# Shaping an antibody interface on a DUF4327 family protein

The site on this cyanobacterial DUF4327 family protein is largely helical and mixes leucines and aromatic rings with charged side chains. An antibody must cover the greasy surface without stranding the neighbouring charges. All structures and outcomes here are computed, and none has been measured.

Target: MSQQVAHPMEKFQRQVRSLVQSKLVKPTDSLWKIALLFGEEWSFWKRELEDFGFSMQDPISELLLVETWEEAE

Starting antibody Fv: VH: EVQLVQSGAEVKKPGSSVKVSCKASGGTFSDSAISWVRQAPGQGLEWMGGYRLFTGVPNYAQKFQGRVTITADESTSTAYMELSSLRSEDTAVYYCARDRDDDEFPFGFLTYMLAYWGQGTLVTVSS VL: DIQMTQSPSSLSASVGDRVTITCRASQSVYTFLNWYQQKPGKAPKLLIYDTDKLESGVPSRFSGSGSGTDFTLTISSLQPEDFATYYCQQSLFSRSTFGQGTKLEIK

Modelled complex:
């Protein structure tokens, strides 16, 4: 196992956690709520989330429960 | 150690377009976000738009939507800003700027914190 | 777009003075506010990011405070090299707006 920089989704998850802590979104809000905050960049993050098996209807709390971000072996 | 070097001054006629380049060195270009900011003579700073290389999707200030295009070429570590349909009020110094490198900042994908600046490119629009 | 208004537009002060510049947003920008210094003929320089965080290499006489709509840049003891124009910049949710600037001059 090589040393890796933090996975981009790990950084994204930390920023979403900070949005919840700052009360800009609620953990019960759907992932669509976050997409709206990213403006034109939302299409990129939607695709990334879908690649990890999320739906935009899933609550933010499901994203926050991910403990490790691993891509296909 | 990050350096941004912009293309030289330009004189343009009304109705034409200009494309300003911004070559980056030092640091990792692919992880960067680039903004374009202009300043008319004797005036303040005006944010035109930003581009995160990681997402590949630009964000434009509403005033410039439809006239500005921001692109980047990762193979040359160069960002570009093209402004079309030039008017005399577009006479300004155009800066490229790059966000600070801080993976620990909790809102880095949502904000622009312009830590590194190019030298500026004067674009003069006159008939 | 969010409007950013700085006060005062210009200010005269002496070396050693405490200087305060304010910035008001037309709506809450939470803490997503940065401060820049610009000297004539030069590119702007980032001083403070995220309201109160000092950029590397910026002297500790500079400080920032505020939240929501009202923000303040303070220079605790003005030095000769601090005479410049100062800009606030909001950067809420993928877009940004600068204030109109505050010119700080020698009295």
């Amino acid at each position: 196992m090589s040393q890796q920089v933090a996975h981009p989704m790990e950084k994204f998850q930390r920023q979403v956690r900070s949005l919840v802590q700052s009360k800009l979104v609620k953990p019960t809000d759907s992932l669509w709520k976050i997409a709206l905050l990213f403006g034109e960049e939302w299409s990129f993050w939607k695709r990334e989330l879908e690649d990890f098996g999320f739906s935009m209807q899933d609550p933010i709390s499901e994203l926050l429960l991910v403990e490790t971000w691993e891509e296909a072996e | 150690e990050v350096q941004l070097v912009q293309s030289g001054a330009e004189v343009k006629k009304p109705g034409s377009s200009v494309k300003v380049s911004c070559k980056a060195s030092g640091g990792t270009f692919s992880d960067s976000a680039i903004s374009w900011v202009r300043q008319a003579p004797g005036q303040g700073l005006e944010w035109m738009g930003g581009y995160r290389l990681f997402t590949g999707v630009p964000n434009y200030a509403q005033k410039f939507q439809g006239r500005v295009t921001i692109t980047a070429d990762e193979s040359t570590s160069t960002a570009y800003m093209e402004l079309s349909s030039l008017r005399s009020e577009d006479t300004a110094v155009y800066y490229c700027a790059r966000d600070r490198d801080d993976d620990e900042f909790p809102f880095g994908f949502l904000t622009y914190m312009l830590a590194y600046w190019g030298q500026g490119t004067l674009v003069t629009v006159s008939s | 777009d969010i409007q950013m208004t700085q006060s005062p537009s210009s200010l005269s002060a002496s070396v050693g003075d405490r200087v305060t510049i304010t910035c008001r947003a037309s709506q809450s920008v939470y803490t997503f506010l940065n401060w820049y210094q610009q000297k004539p003929g030069k590119a702007p320089k980032l001083l403070i990011y995220d309201t109160d965080k000092l950029e590397s290499g910026v002297p500790s006489r500079f400080s920032g405070s505020g939240s929501g709509t009202d923000f303040t840049l303070t220079i605790s003891s003005l030095q000769p090299e601090d005479f410049a124009t100062y800009y606030c910049q909001q950067s809420l949710f993928s877009r940004s707006t600068f204030g109109q600037g505050t010119k700080l001059e020698i009295k």

Numbering runs sequentially along each chain, and residues without a heavy-chain or light-chain label belong to the target. Each variant is made from and compared with the reference, the best design so far.

## Variant 1

Leucine goes in place of heavy-chain Phe109, which packs against Lys11, Phe12, Gln15 and Trp45. Phenylalanine goes in place of light-chain Thr31, which has no steady contact.

The variant comes out ahead in the prediction and becomes the reference. The leucine keeps those neighbours and a backbone hydrogen bond to Gln15, while the new ring reaches Ser22 and Leu24. Better fit or added nonpolar contact could explain the gain.

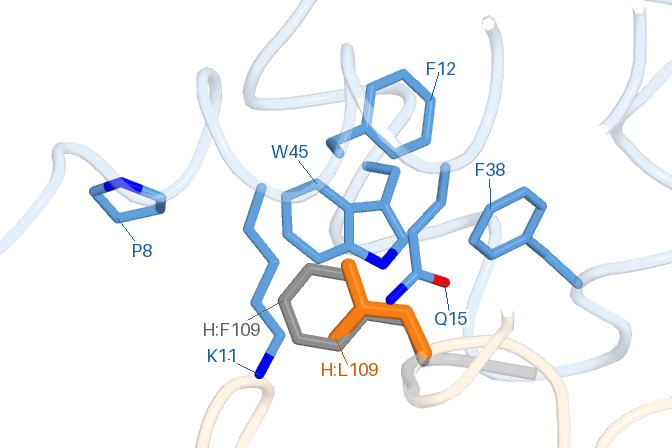
Leucine in place of heavy-chain Phe109 near Phe12, Gln15 and Trp45, with the old side chain gray, the new one orange and target residues blue. Here and below, any dashes link polar atoms that lie close in one sampled model; only those that persist from model to model count as bonds in the text.

## Variant 2

Phenylalanine returns in place of heavy-chain Leu109, and threonine in place of light-chain Phe31. Serine goes in place of heavy-chain Thr55, which touches Glu41, Phe44 and Trp45, and leucine in place of light-chain Phe93, which touches Leu36 and Leu37.

The modelled interaction gets much weaker, and the reference stands. No reliable binding mode emerges, possibly because the smaller side chains compound the reversal of the earlier gain.

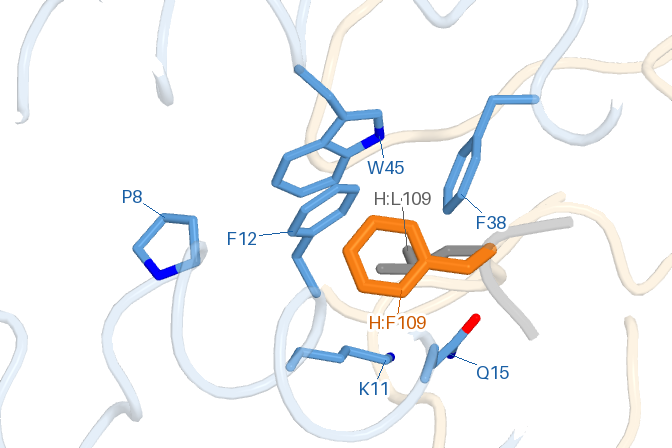
Phenylalanine in place of heavy-chain Leu109 near Phe12 and Trp45, overlaid on the reference pose.

## Variant 3

The heavy chain takes glutamate in place of Asp31 (grazing Lys11), aspartate in place of Arg52 (salt-bridged to Glu41) and tryptophan in place of Phe54 (against Pro8, Lys11 and Trp45). Histidine goes in place of light-chain Phe93, beside Leu36 and Leu37.

This set falls far behind in the prediction and is dropped. Its placement is uncertain, but an acid facing Glu41 could turn attraction into repulsion.

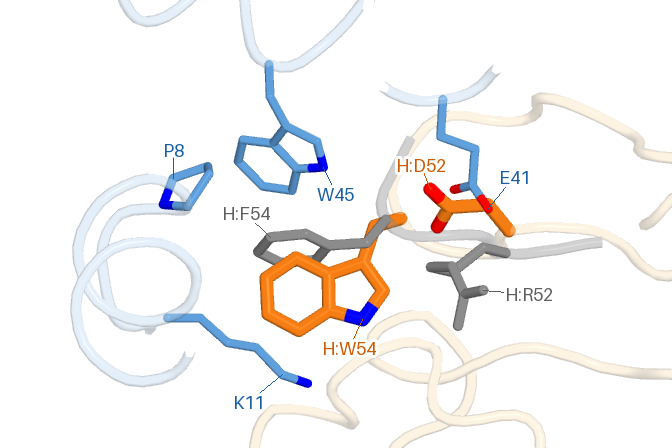
Tryptophan in place of heavy-chain Phe54 and aspartate in place of heavy-chain Arg52 near Glu41 and Trp45, overlaid on the reference pose.

## Variant 4

The heavy chain receives histidine in place of Thr55 (hydrogen-bonded to Glu41) and leucine in place of Tyr112 (brushing Glu41). The light chain receives lysine in place of Tyr30 (against Leu24) and glycine in place of Phe93 (against Leu36 and Leu37).

The reference stays, as the modelled interaction weakens sharply. The antibody finds no convincing position, perhaps because the target's leucines lose their aromatic cover.

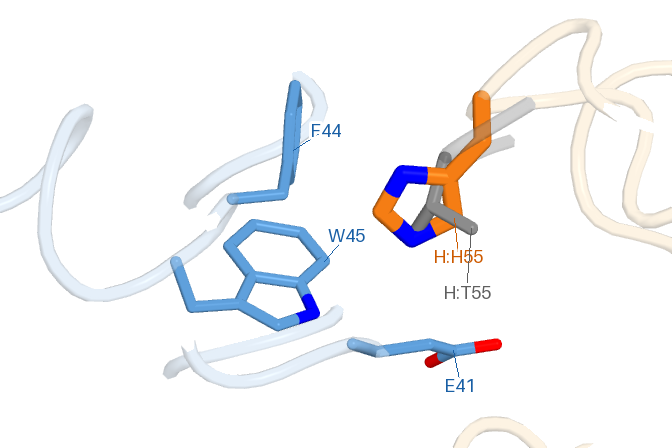
Histidine in place of heavy-chain Thr55, with Glu41, Phe44 and Trp45.

## Variant 5

Proline goes in place of heavy-chain Arg52, the partner of Glu41, and tyrosine in place of heavy-chain Gly108, whose backbone hydrogen-bonds to Gln15.

The pair lands far behind in the prediction and is discarded. No dependable complex is modelled. Proline cannot form the salt bridge, and tyrosine may crowd a close backbone approach.

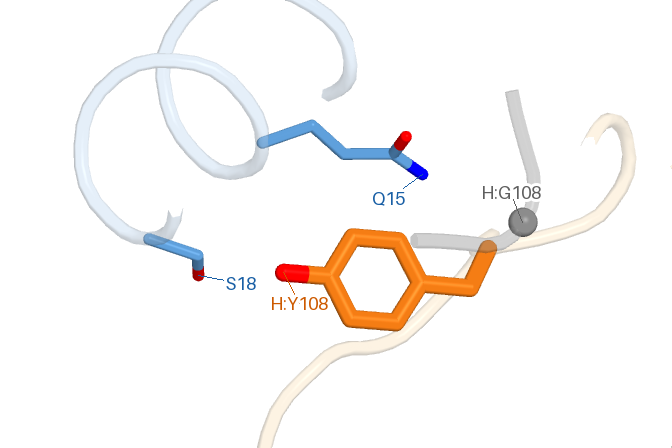
Tyrosine in place of heavy-chain Gly108 near Gln15 and Ser18, overlaid on the reference pose.

## Variant 6

Heavy-chain CDR-H3 takes aspartate in place of Phe107, which covers Ser18 and Leu19, and threonine in place of Leu110, which meets Leu19, Leu37 and Phe38.

A much weaker modelled interaction leaves the reference unchanged. The pose is unresolved, and small polar groups probably suit this greasy patch poorly.

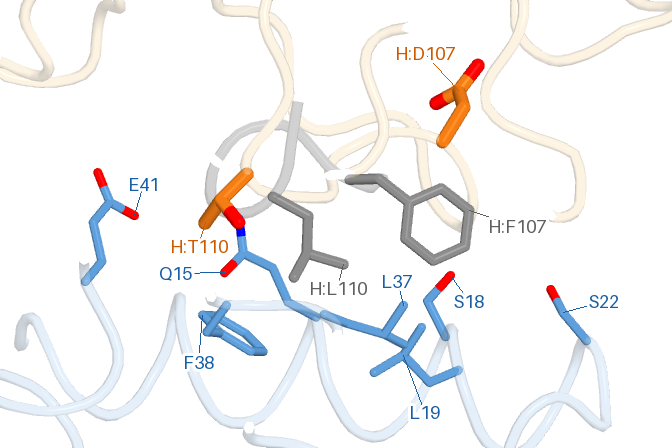
Threonine in place of heavy-chain Leu110 and aspartate in place of heavy-chain Phe107, with Leu19, Leu37 and Phe38.

## Variant 7

Phenylalanine goes in place of heavy-chain Leu110, against Leu19, Leu37 and Phe38, and leucine in place of heavy-chain Met113, which has no steady contact.

The modelled interaction gets stronger, and both mutations carry forward. The ring keeps the same neighbours and may fill the space better. Heavy-chain Leu113 stays off the target but could act indirectly. Elsewhere, heavy-chain Asp31 and Asp102 engage Lys11, and heavy-chain Pro106 meets Ser18.

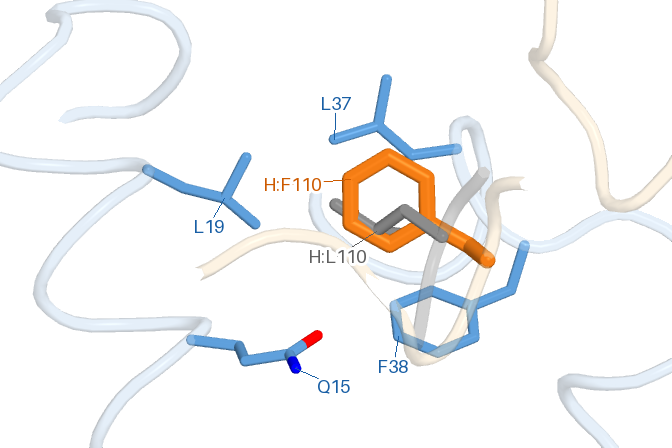
Phenylalanine in place of heavy-chain Leu110, with Leu19, Leu37 and Phe38.

## Variant 8

Threonine goes in place of heavy-chain Leu109, nestled among Phe12, Phe38 and Trp45, and tyrosine in place of heavy-chain Phe110, beside Leu19, Leu37 and Phe38.

The prediction puts this variant far behind, so neither mutation is kept. No trustworthy pose results. Each mutation brings a hydroxyl into nonpolar surroundings, where burial is probably costly.

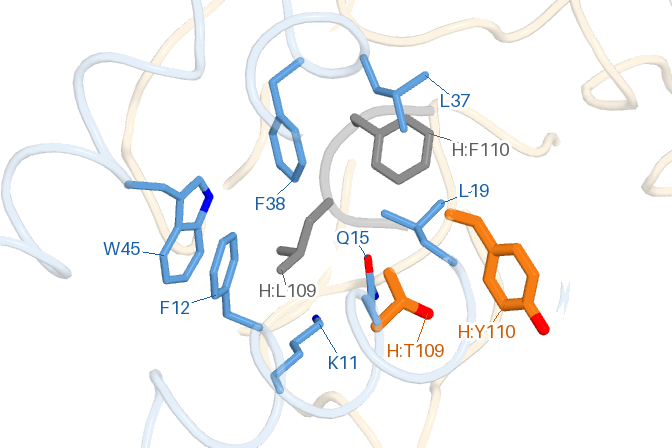
Threonine in place of heavy-chain Leu109 and tyrosine in place of heavy-chain Phe110 near Phe12 and Phe38, overlaid on the reference pose.

## Variant 9

The heavy chain takes threonine in place of Asn59, which hydrogen-bonds to Glu41, and isoleucine in place of Leu109, within the target's aromatic cluster.

The prediction is about level, and the reference is retained. Isoleucine preserves the leucine's contacts, suggesting that either isomer fits. The threonine rests against Glu40 and Glu41, although hydrogen bonds from heavy-chain positions 55 and 59 to Glu41 disappear.

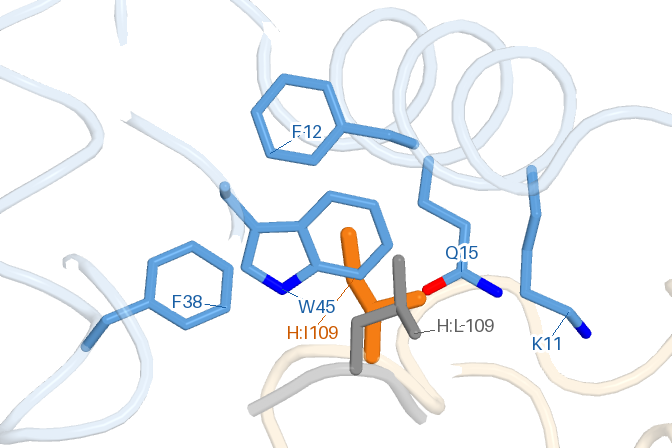
Isoleucine in place of heavy-chain Leu109, with Phe12, Phe38 and Trp45.

## Variant 10

The heavy chain receives asparagine in place of Arg52 (paired with Glu41) and methionine in place of Leu109 (in the aromatic cluster). The light chain receives tryptophan in place of Phe31 (against Ser22 and Leu24) and isoleucine in place of Ser94 (hydrogen-bonded to Glu41 and the Phe38 backbone).

The modelled interaction gets far weaker, and the set is abandoned. With no settled pose, the cause is uncertain, though Glu41 is deprived of both charged and hydroxyl partners.

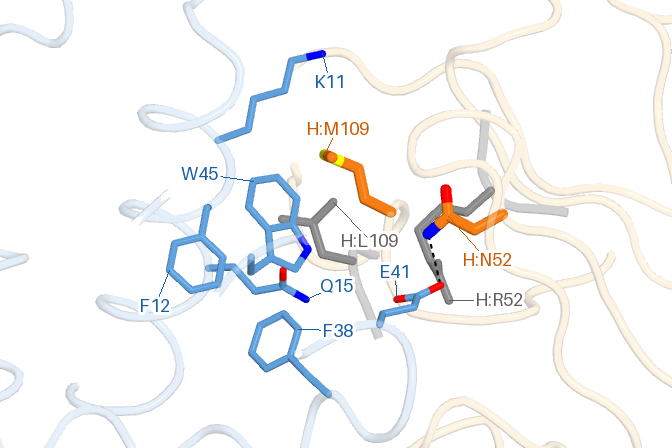
Methionine in place of heavy-chain Leu109 and asparagine in place of heavy-chain Arg52, with Phe38, Glu41 and Trp45.

## Variant 11

The heavy chain takes valine in place of both Phe54 and Leu109, which share contact with Lys11 and Trp45. It also takes asparagine in place of Val57 (against Glu41) and leucine in place of Pro106 (against Ser18).

The reference remains far ahead in the prediction. The variant has no well-defined placement. Short valines may leave gaps around Trp45, and removing proline may loosen the loop.

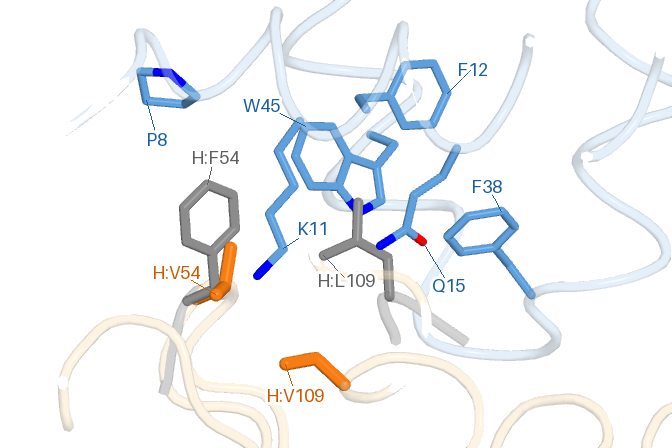
Valine in place of heavy-chain Leu109 and Phe54 near Lys11 and Trp45, overlaid on the reference pose.

## Variant 12

Tryptophan goes in place of heavy-chain Thr55, which touches Glu41, Phe44 and Trp45. Isoleucine goes in place of light-chain Phe93, which packs against Leu36 and Leu37 and shares a backbone hydrogen bond with the latter.

This pair comes out far behind in the prediction and is set aside. The tryptophan retains only Trp45 and appears to displace heavy-chain Phe54 from it. The isoleucine merely skims the stretch from Leu37 to Glu41, losing the backbone bond. Poor fit at either position could be responsible.

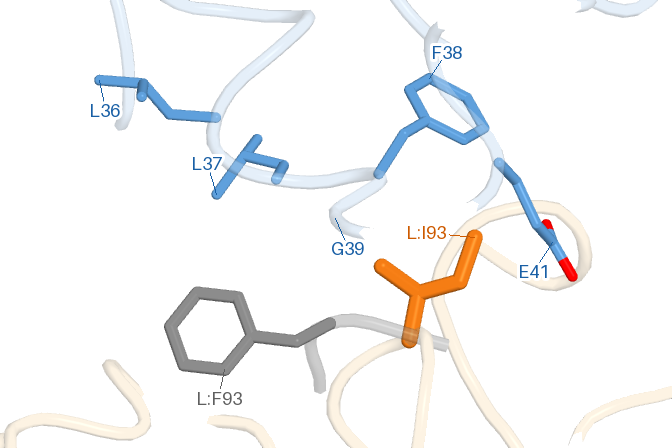
Isoleucine in place of light-chain Phe93, with Leu36, Leu37 and Phe38.

## Variant 13

The heavy chain takes alanine in place of Ser32 (no steady contact), isoleucine in place of Val57 (against Glu41) and glutamate in place of Asp102 (against Lys11 and salt-bridged to Arg14). Threonine goes in place of light-chain Phe31, beside Ser22 and Leu24.

A stronger modelled interaction makes this the new reference. The isoleucine additionally reaches Phe44, the glutamate keeps the aspartate's contacts, and heavy-chain Asp31 now salt-bridges Lys11. The alanine stays clear of the target, and the threonine only brushes Leu24. Added packing and charge pairing may outweigh lost hydrogen bonds to Glu41, but no mutation is isolated.

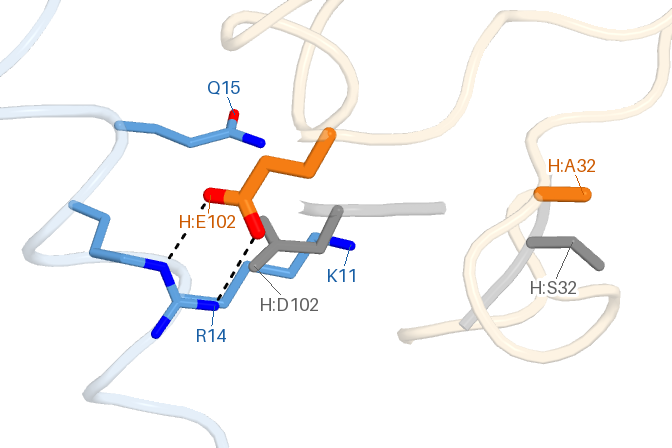
Glutamate in place of heavy-chain Asp102 and alanine in place of heavy-chain Ser32, with Lys11, Arg14 and Gln15.

## Variant 14

The heavy chain receives isoleucine in place of Leu109 and tryptophan in place of Phe110, both beside Phe38. The light chain receives arginine in place of Phe93 (against Leu36 and Leu37) and tyrosine in place of Arg95 (salt-bridged to Glu40).

The modelled interaction becomes much weaker, so the reference holds. The tryptophan adds Gln15 and Val16, but the isoleucine loses Trp45, the arginine loses Leu36, and the tyrosine makes no steady contact. Since the isoleucine is tolerated in variant 9, the other mutations are likelier causes.

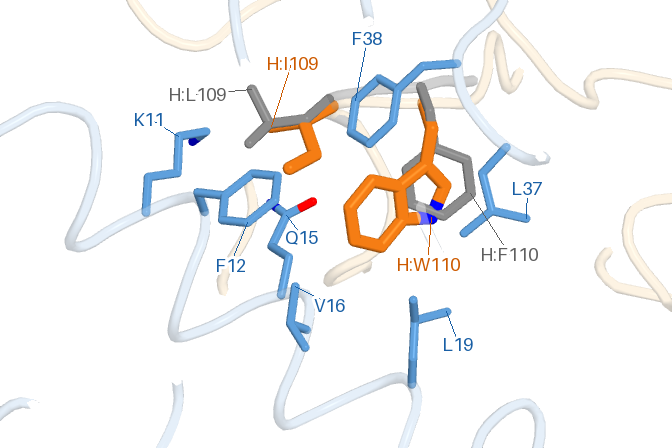
Isoleucine in place of heavy-chain Leu109 and tryptophan in place of heavy-chain Phe110, with Gln15, Val16 and Phe38.

## Variant 15

Histidine goes in place of heavy-chain Phe105, which has no steady contact, and phenylalanine in place of light-chain Thr31, which grazes Leu24.

The prediction hardly moves, and the reference is kept. The histidine stays off the target, while the ring regains Ser22 and Leu24, suggesting that this contact adds little here.

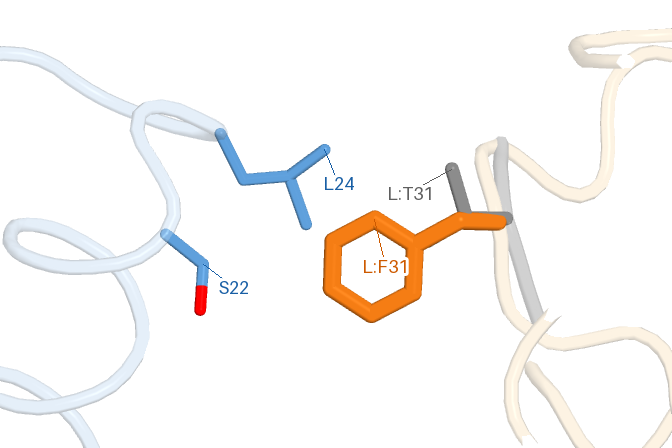
Phenylalanine in place of light-chain Thr31, with Ser22 and Leu24.

## What the predictions favor

Variant 13 is the best overall, with a confidently modelled interface, and is far ahead of the start in the prediction. It carries heavy-chain Ala32, Ile57, Glu102, Leu109, Phe110 and Leu113 with the original light chain.

Final design: VH: EVQLVQSGAEVKKPGSSVKVSCKASGGTFSDAAISWVRQAPGQGLEWMGGYRLFTGIPNYAQKFQGRVTITADESTSTAYMELSSLRSEDTAVYYCARDRDEDEFPFGLFTYLLAYWGQGTLVTVSS VL: DIQMTQSPSSLSASVGDRVTITCRASQSVYTFLNWYQQKPGKAPKLLIYDTDKLESGVPSRFSGSGSGTDFTLTISSLQPEDFATYYCQQSLFSRSTFGQGTKLEIK

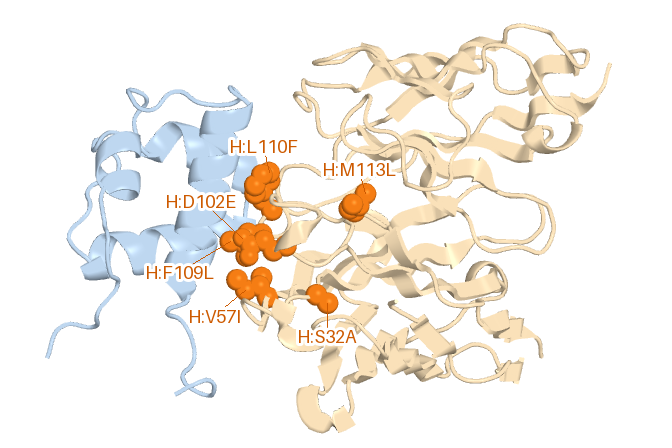
The final complex, with the target pale blue, the antibody pale orange and side chains that differ from the start as orange spheres.

Because mutations come in groups, individual preferences are inferences. The predictions favor a nonpolar centre, with leucine or isoleucine at heavy-chain 109 among Phe12, Phe38 and Trp45, and phenylalanines at heavy-chain 107 and 110 over Leu19. Heavy-chain Gly108 and Leu109 supply backbone hydrogen bonds to Gln15. Alongside, heavy-chain Phe54, compact Thr55 and Ile57 cover Phe44 and Trp45, while light-chain Phe93 covers Leu36 and Leu37.

At the rim, they favor complementary charges: acids at heavy-chain 31 and 102 for Lys11 and Arg14, and arginines at heavy-chain 52 and light-chain 95 for Glu41 and Glu40. Light-chain Ser94 hydrogen-bonds to the Phe38 backbone.

Every variant that replaces either arginine or light-chain Phe93, or puts polar groups into the centre, falls far behind in the prediction. Those changes are best avoided, along with bulky side chains at heavy-chain 55 and 108.